A histidine on one of the target's helices lay in the middle of this binding site, with a patch of nonpolar side chains to one side and a cluster of arginines to the other. The target was a tyrosine-type recombinase/integrase from Actinomycetes, possibly a single domain of it, and the binder was a helical miniprotein of 68 residues. All structures and effects on binding were computed with a model, not measured.

Target sequence: MAAYRDAVKLLLVFAAGQTGKPPSRLDVADLDAPLIGAFLHHLEADRGNGVRTRNARLAAIHSLFRHAALQRPEDAAVIARVLAIPPKRFDRTLVTYLTEEEINALLEACDQATWTGRRDHALLMLACQTGLRASELTGLTVGDVHLGAGPHISCLGKGRKQRITPLTVSTVATLKNWMNERGGLPSDPLFPARRGEALSRDGLERRITKHAATATHAPARRCSTRRSHRTSCVIPPRCGCCTPASTPP

Starting binder: NIFLIVADFFYEDGDMEIYRFLYKTAKEDYRKASGKDKRDLKKLLKELEDYIYEVFEKEEEREEILNL

Co-folded model of the target and the binder:
Amino acid sequence: MAAYRDAVKLLLVFAAGQTGKPPSRLDVADLDAPLIGAFLHHLEADRGNGVRTRNARLAAIHSLFRHAALQRPEDAAVIARVLAIPPKRFDRTLVTYLTEEEINALLEACDQATWTGRRDHALLMLACQTGLRASELTGLTVGDVHLGAGPHISCLGKGRKQRITPLTVSTVATLKNWMNERGGLPSDPLFPARRGEALSRDGLERRITKHAATATHAPARRCSTRRSHRTSCVIPPRCGCCTPASTPP
Amino acid sequence: NIFLIVADFFYEDGDMEIYRFLYKTAKEDYRKASGKDKRDLKKLLKELEDYIYEVFEKEEEREEILNL
Repeated sequence: MAAYRDAVKLLLVFAAGQTGKPPSRLDVADLDAPLIGAFLHHLEADRGNGVRTRNARLAAIHSLFRHAALQRPEDAAVIARVLAIPPKRFDRTLVTYLTEEEINALLEACDQATWTGRRDHALLMLACQTGLRASELTGLTVGDVHLGAGPHISCLGKGRKQRITPLTVSTVATLKNWMNERGGLPSDPLFPARRGEALSRDGLERRITKHAATATHAPARRCSTRRSHRTSCVIPPRCGCCTPASTPP
Repeated sequence: NIFLIVADFFYEDGDMEIYRFLYKTAKEDYRKASGKDKRDLKKLLKELEDYIYEVFEKEEEREEILNL
């Protein structure tokens, strides 16, 4: 999230300089593939960014342009060309699963003074306990949650069969608090976006990245002190850092 | 306008620094503009304010972004 914000700010400043337009007058067509390529070169040559940082900036730009594609069908050709820019070679790193301490640090990073922080905390608690995929979490409704005796999540799995996932005492407590605040009808999303629709998978991925960055930059010594397992990858949104994506078949 | 696409992109994220950047930059451009450009930028500033009020629940955050 900080990386995405920084990439977008740098891009807008760079594009304004290249086009001679004030940044507030830029549009999607101004941010074409040649300009993006020049920007990525600028990051390496003039700001000393390594290949990994360049590729992270490109990932942020791709994410922005995928979002723009939903809003600007008239710019589809420009957007498609930007999305076609490939990453450069990258260093291989070992993908490691988060320890219990790292998971707790991620949960603590959710700012529960805000609605989005309370939503994200409840979502992450459920994700870590149940191992549900990102798409399954974003697809849950209020009616899928049963917090009485034998608390569980009931969701429609493959082949239209219901799957029953039991909940721990701590997850029940978190969901009770969230659902009391969330309210809504049984058909409403359990984890809505700010505008009330179901949280998108891309939106969820960005929220997780934001919380991971917060956990790393806080004076929290636990998340960052496991440097021997330092992954150069951002916590992959679908790799199950908050869902055990490594669940056996 | 790219500023509104960026504002919408970060709507779920709630990143205070990007909204501060967008608003401050648009406000600076507004001060320098005239005629139609100034009217367009006034509309842009209003739309950014709407995003800021929707995204940030805490009054102190709103005040910091708007520089009130």

The binder's first helix ran past that histidine, His67, while its second and third helices made further contacts. Each variant was built on, and compared with, the best design so far, called the template.

## Variant 1: Ile2→Phe and Ile5→Phe

Both substitutions lay in the binder's first helix. Ile2 rested against target Leu12, Leu26, Asp27 and Leu31, with a backbone hydrogen bond to Leu26, while Ile5 met Ala68 and Arg72.

The pair was predicted to weaken binding and was discarded. Phe2 kept the old contacts and added target Val28, Leu64 and Phe65, whereas Phe5 exchanged Ala68 for Val28 and Gln71. Binder Asn1 lost its hydrogen bond to Asp27. The rings may have crowded the start of the helix: touching more residues does not guarantee a better fit.

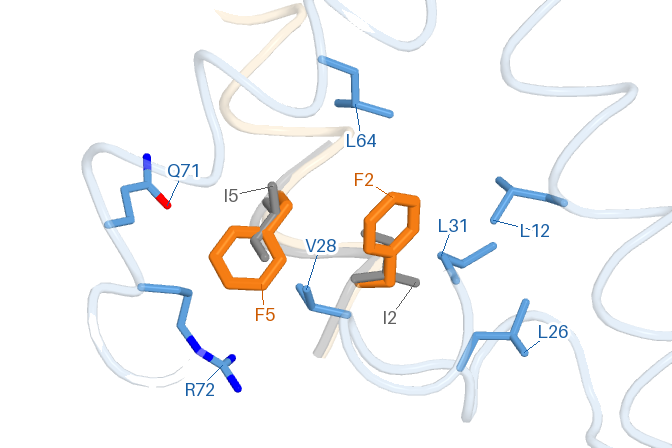
Ile2→Phe and Ile5→Phe near target Leu12, Leu26, Leu31 and Arg72, with old side chains in gray, new ones in orange and target residues in blue. These views use one predicted model apiece and draw its polar contacts as dashes; some don't hold up in repeat predictions, and the text doesn't count them.

## Variant 2: Glu17→Trp and Phe21→Asp

In the second helix, Glu17 formed salt bridges with target Arg5 and Lys9, although it also sat near the like-charged Asp6. Phe21 covered target Lys9, Leu12 and Val13.

Predicted binding weakened, so the template stayed. Trp17 touched only Arg5, and Asp21 paired with Lys9 but left Leu12 and Val13. The new salt bridge probably could not repay the loss of the old ones and of the nonpolar contact.

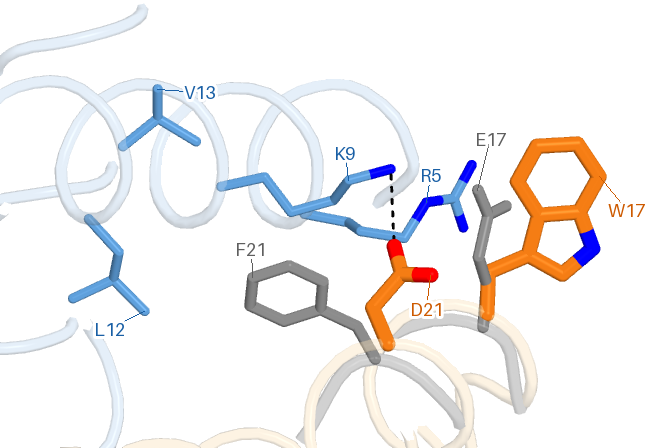
Phe21→Asp and Glu17→Trp with target Arg5, Lys9, Leu12 and Val13.

## Variant 3: Phe9→Tyr and Phe21→Met

Phe9, in the first helix, was nestled among target Tyr4, Ser63, Leu64, His67 and Arg206. It gained a hydroxyl, while the Phe21 ring over Lys9, Leu12 and Val13 became a flexible chain.

These substitutions were predicted to weaken binding and were dropped. Tyr9 hydrogen-bonded to Ser63 and Arg206 but lost Tyr4, and Met21 reached only Lys9. Lost packing at either position could have been responsible.

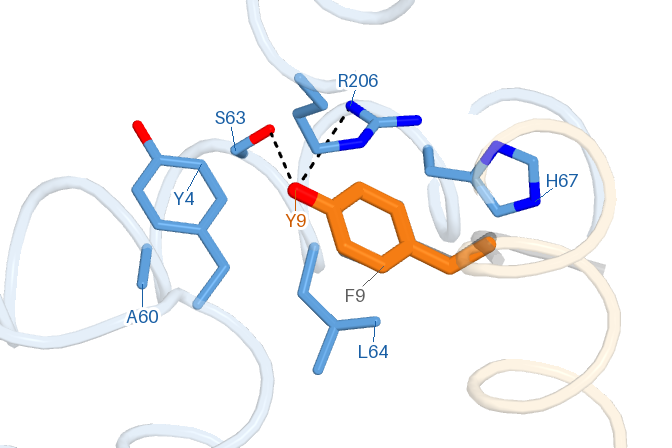
Phe9→Tyr among target Tyr4, Ser63, Leu64, His67 and Arg206.

## Variant 4: Val6→Ala and Phe9→Ile

Val6 touched target Val8 and Leu64, one helical turn from Phe9 in its pocket beside His67. Both binder side chains were made smaller.

Binding was predicted to weaken greatly, and the variant was set aside. The binder could not be placed reliably, so no new contacts could be read. Shrinking neighbouring nonpolar residues together plausibly hollowed out the centre of the interface.

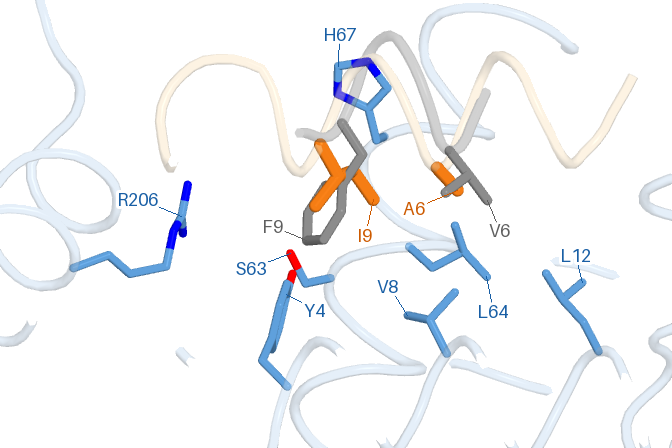
Phe9→Ile and Val6→Ala with target Tyr4, Val8, Leu64 and His67.

## Variant 5: Asp8→Glu and Phe21→Leu

From the first helix, Asp8 hydrogen-bonded to target His67 and Gln71 and formed a salt bridge with Arg195. It was lengthened by one carbon, and leucine replaced the ring lying on target Lys9, Leu12 and Val13.

The result was weaker predicted binding, and neither change was kept. Glu8 retained the salt bridge but lost the hydrogen bonds, a reminder that preserving charge need not preserve geometry. Leu21, like aspartate and methionine before it, contacted only Lys9, suggesting that this surface needed a broader side chain.

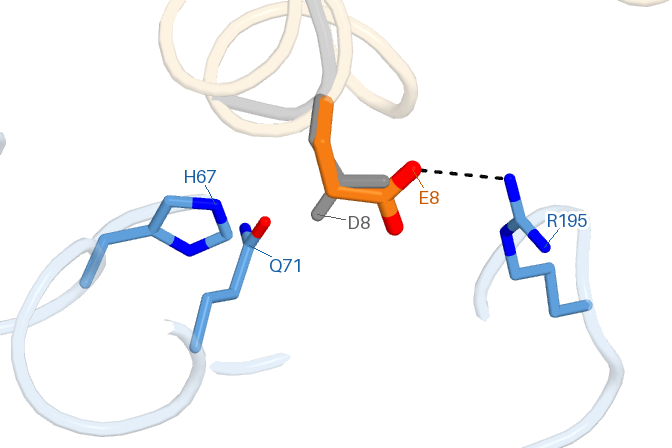
Asp8→Glu beside target His67, Gln71 and Arg195.

## Variant 6: Asp15→Trp and Leu44→Asn

Asp15, in the loop after the first helix, made a salt bridge with target Arg5. Leu44, in the third helix, only grazed target Ser24.

Predicted binding was essentially unchanged, and the template stood. Trp15 lay against Arg5, Lys210 and Ala213, and Asn44 hydrogen-bonded to the Ser24 backbone. These gains may have offset the loss of the salt bridge and of hydrogen bonds from binder Asn1 and Tyr11.

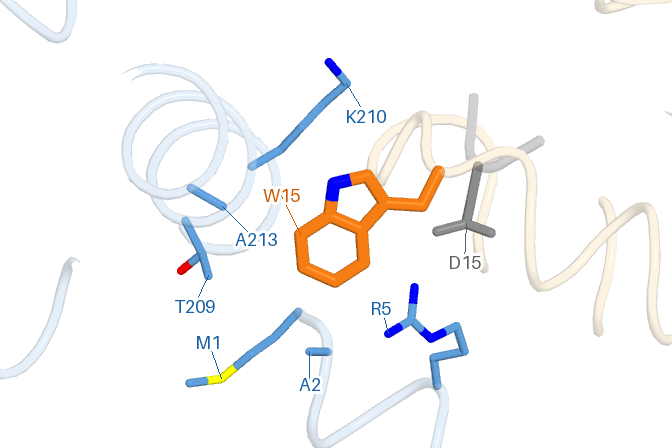
Asp15→Trp near target Arg5, Lys210 and Ala213.

## Variant 7: Ile5→Trp and Leu41→Thr

Ile5 sat against target Ala68 and Arg72, while Leu41, in the third helix, brushed Ser24.

This variant was predicted to weaken binding and went no further. Trp5 contacted target Val28, Phe65 and Ala68 but left Arg72, and Thr41 remained peripheral. Nearby, binder Ile2 lost Leu12 and its backbone bond to Leu26, and Asn1 lost its bond to Asp27. As in variant 1, a ring at position 5 may have displaced the start of the helix.

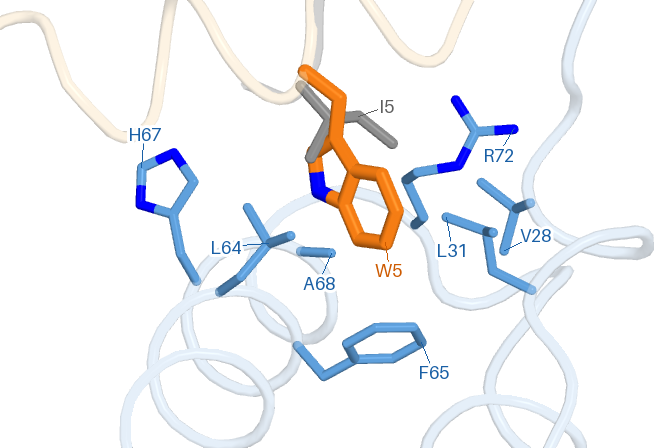
Ile5→Trp with target Val28, Phe65, Ala68 and Arg72.

## Variant 8: Ile2→His and Phe10→Trp

Ile2 occupied the patch formed by target Leu12, Leu26 and Leu31. Further along the first helix, Phe10 leaned on target Tyr4, Arg5 and Val8.

Together, the substitutions were predicted to weaken binding sharply, and both were rejected. No trustworthy arrangement of the complex emerged. A polar histidine among leucines and an oversized ring at position 10 were both plausible causes, and this variant could not separate them.

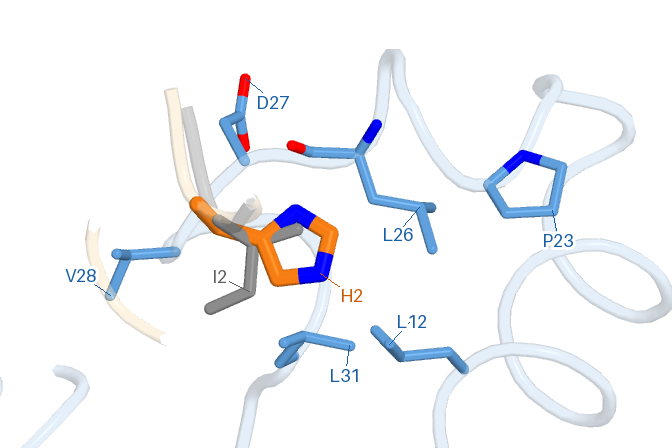
Ile2→His near target Leu12, Leu26, Asp27 and Leu31.

## Variant 9: Val55→Met and Lys58→His

Val55, in the third helix, touched target Arg194 and hydrogen-bonded to it through the backbone. In the following loop, Lys58 formed a salt bridge with target Asp111.

The changes made little difference to predicted binding and were not adopted. Met55 reproduced the valine's contacts, while His58 hydrogen-bonded to Asp111 and touched Ala113 and Thr114. This edge of the site seemed to accept either arrangement.

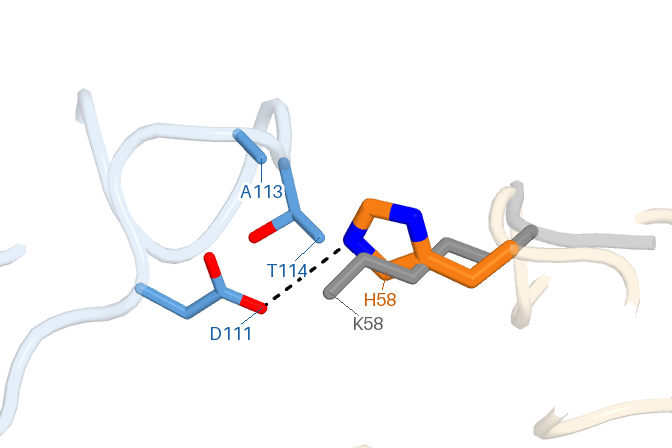
Lys58→His beside target Asp111, Ala113 and Thr114.

## Variant 10: Phe10→Tyr and Leu41→Tyr

Tyrosine replaced both Phe10, which lay on target Tyr4, Arg5 and Val8, and Leu41, which scarcely reached Ser24.

Binding was predicted to weaken, leaving the template in place. Tyr10 hydrogen-bonded to the Arg5 backbone but lost the original ring's packing, and Tyr41 met target Arg25. The likelier cost was at position 10, where satisfying the hydroxyl may have pulled the ring from its seat.

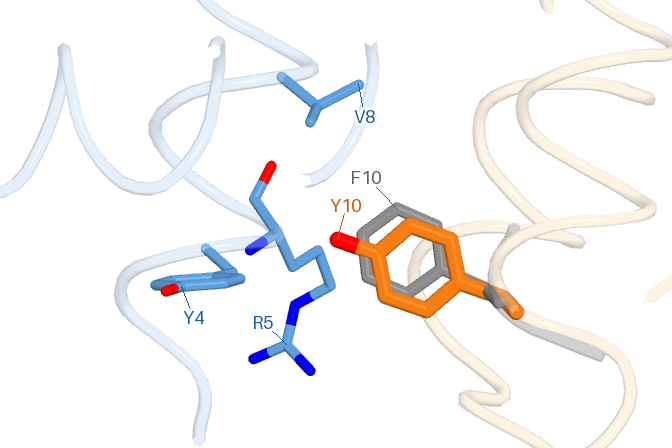
Phe10→Tyr with target Tyr4, Arg5 and Val8.

## Variant 11: Ile2→Met and Glu54→Asp

The branched Ile2, against target Leu12, Leu26, Asp27 and Leu31, became a longer, unbranched residue. Glu54, in the third helix and only just in reach of target Arg194, was shortened.

The pair was predicted to strengthen binding, and this variant became the template. Met2 kept the backbone bond to Leu26 and traded Leu12 for Val28, while binder Asp8 settled against Gln71. Asp54 remained marginal. Methionine may have adapted to the patch without phenylalanine's rigid bulk or histidine's polarity, though its effect was not isolated from that of Asp54.

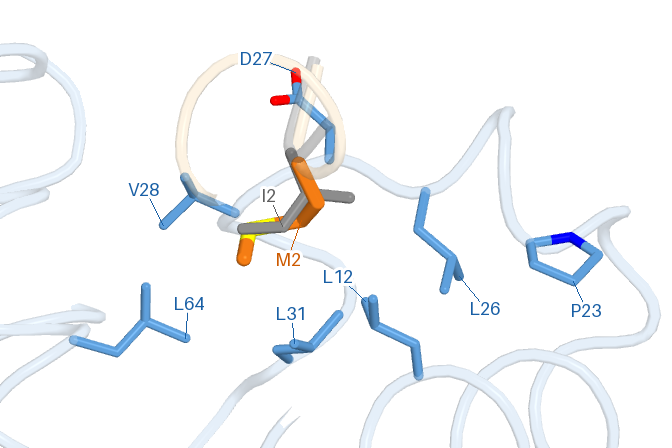
Ile2→Met among target Leu12, Leu26, Asp27, Val28 and Leu31.

## Variant 12: Phe21→Trp and Glu57→Asp

In the new template, Phe21 contacted target Lys9 and Val13. Glu57, in the loop after the third helix, touched target Thr114 and hydrogen-bonded to the Trp115 backbone.

Predicted binding strengthened, and both substitutions joined Met2 and Asp54 in the template. Trp21 lay across Lys9 and Leu12, Asp57 had no lasting contact, and binder Val6 lost Leu64. A broad ring may have suited this surface better than the nonaromatic residues tried earlier, but the contacts alone did not explain the gain or assign it to either change.

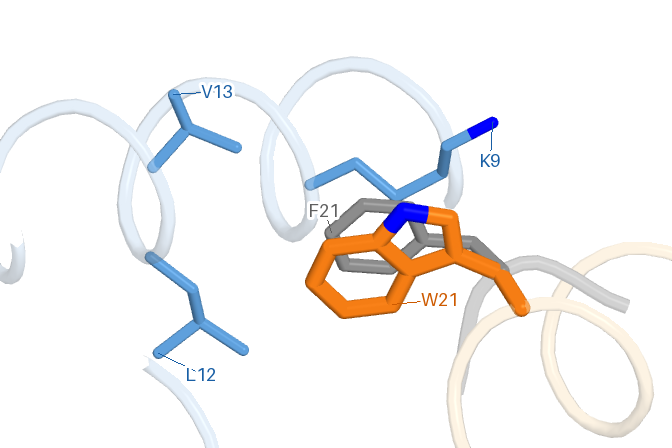
Phe21→Trp with target Lys9, Leu12 and Val13.

## Variant 13: Tyr30→Arg and Glu61→Asp

Neither Tyr30, in the second helix, nor Glu61, in the fourth, made a persistent contact with the target.

Predicted binding stayed about level, and the template was retained. The new residues also stayed clear of the target, which probably explained the lack of effect.

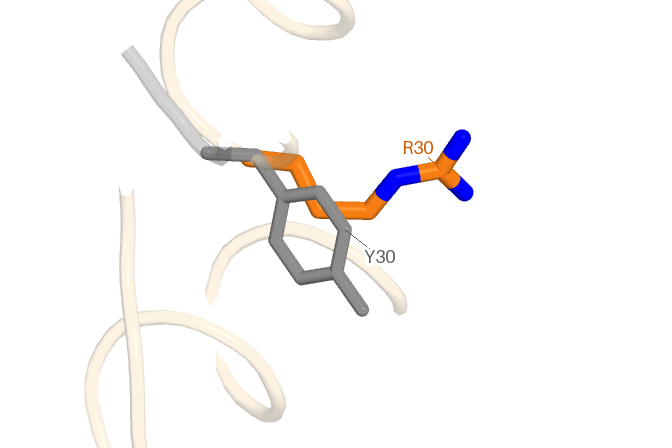
Tyr30→Arg, with no target residue near enough to be drawn.

## Variant 14: Phe3→Asn and Val6→Leu

In the template's first helix, Phe3 rested on target Leu12, Pro23 and Ser24, and Val6 touched Val8.

These changes were predicted to weaken binding and were abandoned. Asn3 hydrogen-bonded to the backbones of Pro23 and Ser24 but no longer packed against Leu12 or Pro23. Leu6 extended to Leu12 and Leu64. Losing the ring may have outweighed these additions, since polar groups must shed water to bond, or leucine may have been too large.

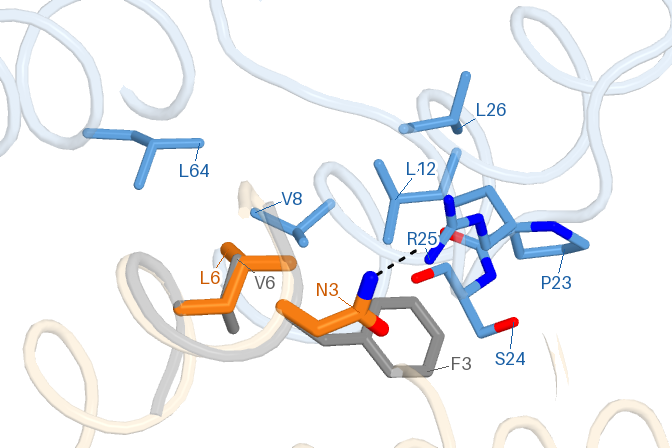
Phe3→Asn and Val6→Leu near target Val8, Leu12, Pro23, Ser24 and Leu64.

## Variant 15: Lys32→Arg and Arg62→Ile

Lys32 sat in the second helix and Arg62 in the fourth, both without a regular partner on the target.

No appreciable change in binding was predicted, and neither substitution was carried forward. Arg32 and Ile62 found no partners either. A salt bridge from binder Glu17 to target Lys9 reappeared, without evident benefit.

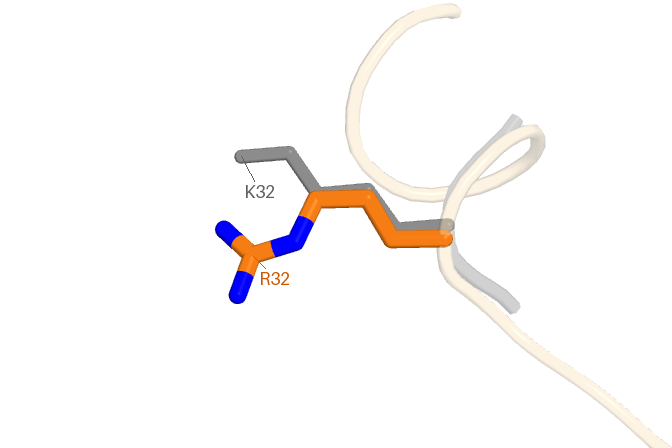
Lys32→Arg, with no target residue within drawing range.

## Variant 16: Glu12→Asp and Glu61→Asp

Glu12, late in the first helix, formed a salt bridge with target Arg119, touched Ala193 and Leu199, and hydrogen-bonded to the Arg194 backbone. It was shortened along with Glu61, which lay off the interface.

Binding was predicted to remain much the same, so the template held. Asp12 maintained none of the glutamate's contacts, and Asp61 made none. Those interactions apparently contributed little overall, perhaps because water competed well for the charged groups.

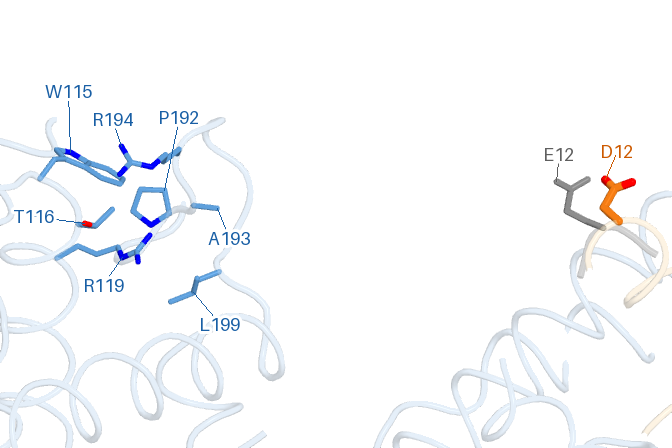
Glu12→Asp with target Arg119, Ala193, Arg194 and Leu199.

## Variant 17: Tyr11→Trp and Glu12→Ile

Tyr11 lay against target Arg194 and Arg195, its backbone hydrogen-bonded to the former. Its neighbour Glu12 engaged the same target loop and Arg119.

The predicted effect on binding was roughly neutral, and the variant was not taken up. Neither new residue held a stable contact, while binder Val6 regained Leu64 and Glu17 paired with Lys9. Together with variant 16, this suggested that these contacts with the loop were dispensable.

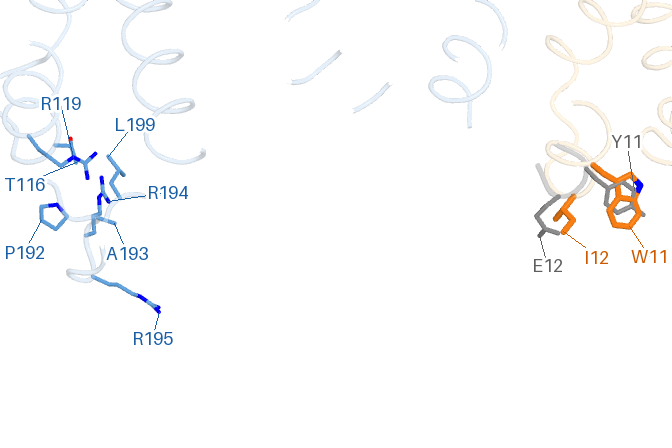
Glu12→Ile and Tyr11→Trp near target Arg119, Ala193, Arg194 and Arg195.

## Variant 18: Phe9→Asn and Ala26→Glu

Phe9 filled the pocket lined by target Tyr4, Ser63, Leu64, His67 and Arg206. Ala26, in the second helix, skimmed target Ser24.

The substitutions were predicted to weaken binding and were left out. Asn9 kept the backbone hydrogen bonds and added a bond to Tyr4, but lost packing against Ser63 and Arg206. Glu26 touched Ser24. Considered alongside tyrosine and isoleucine, asparagine pointed to a pocket suited to a plain aromatic ring, although each was tried with a second substitution.

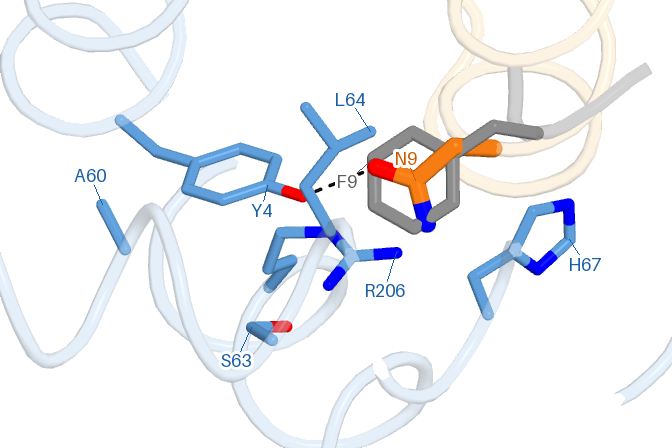
Phe9→Asn among target Tyr4, Ser63, Leu64, His67 and Arg206.

## The resulting design

The best design was variant 12, which carried Ile2→Met, Phe21→Trp, Glu54→Asp and Glu57→Asp. Together these were predicted to strengthen binding greatly over the start.

Final binder: NMFLIVADFFYEDGDMEIYRWLYKTAKEDYRKASGKDKRDLKKLLKELEDYIYDVFDKEEEREEILNL

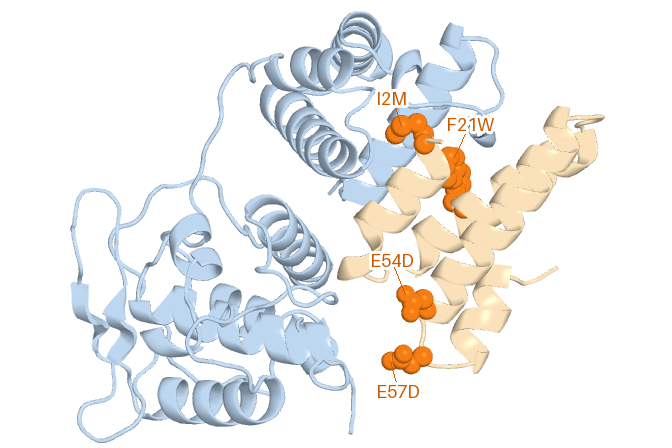
The whole final complex, with the target in pale blue, the binder in pale orange and side chains that differ from the start as orange spheres.

## What the target wanted

The predictions favored an interface carried by the nonpolar face of the binder's first helix, though paired substitutions left each single preference an inference. That face had phenylalanine at position 9 beside target His67, at position 10 against Tyr4 and Val8, and at position 3 over Leu12 and Pro23. A flexible methionine suited position 2, near target Leu26 and Leu31, and compact, branched residues suited positions 5 and 6. Support came from aspartate at position 8, hydrogen-bonded to His67 and Gln71, and a large aromatic residue at position 21, over Lys9 and Leu12.

The predictions disfavored rings at positions 2 and 5, polar or resized replacements for the first helix's phenylalanines, and nonaromatic residues at position 21. Binder positions 11, 12, 15, 44, 55 and 58 tolerated the changes tried, as did those away from the target. Above all, variants that gained a hydrogen bond or salt bridge at the expense of a phenylalanine's packing were consistently predicted to bind more weakly.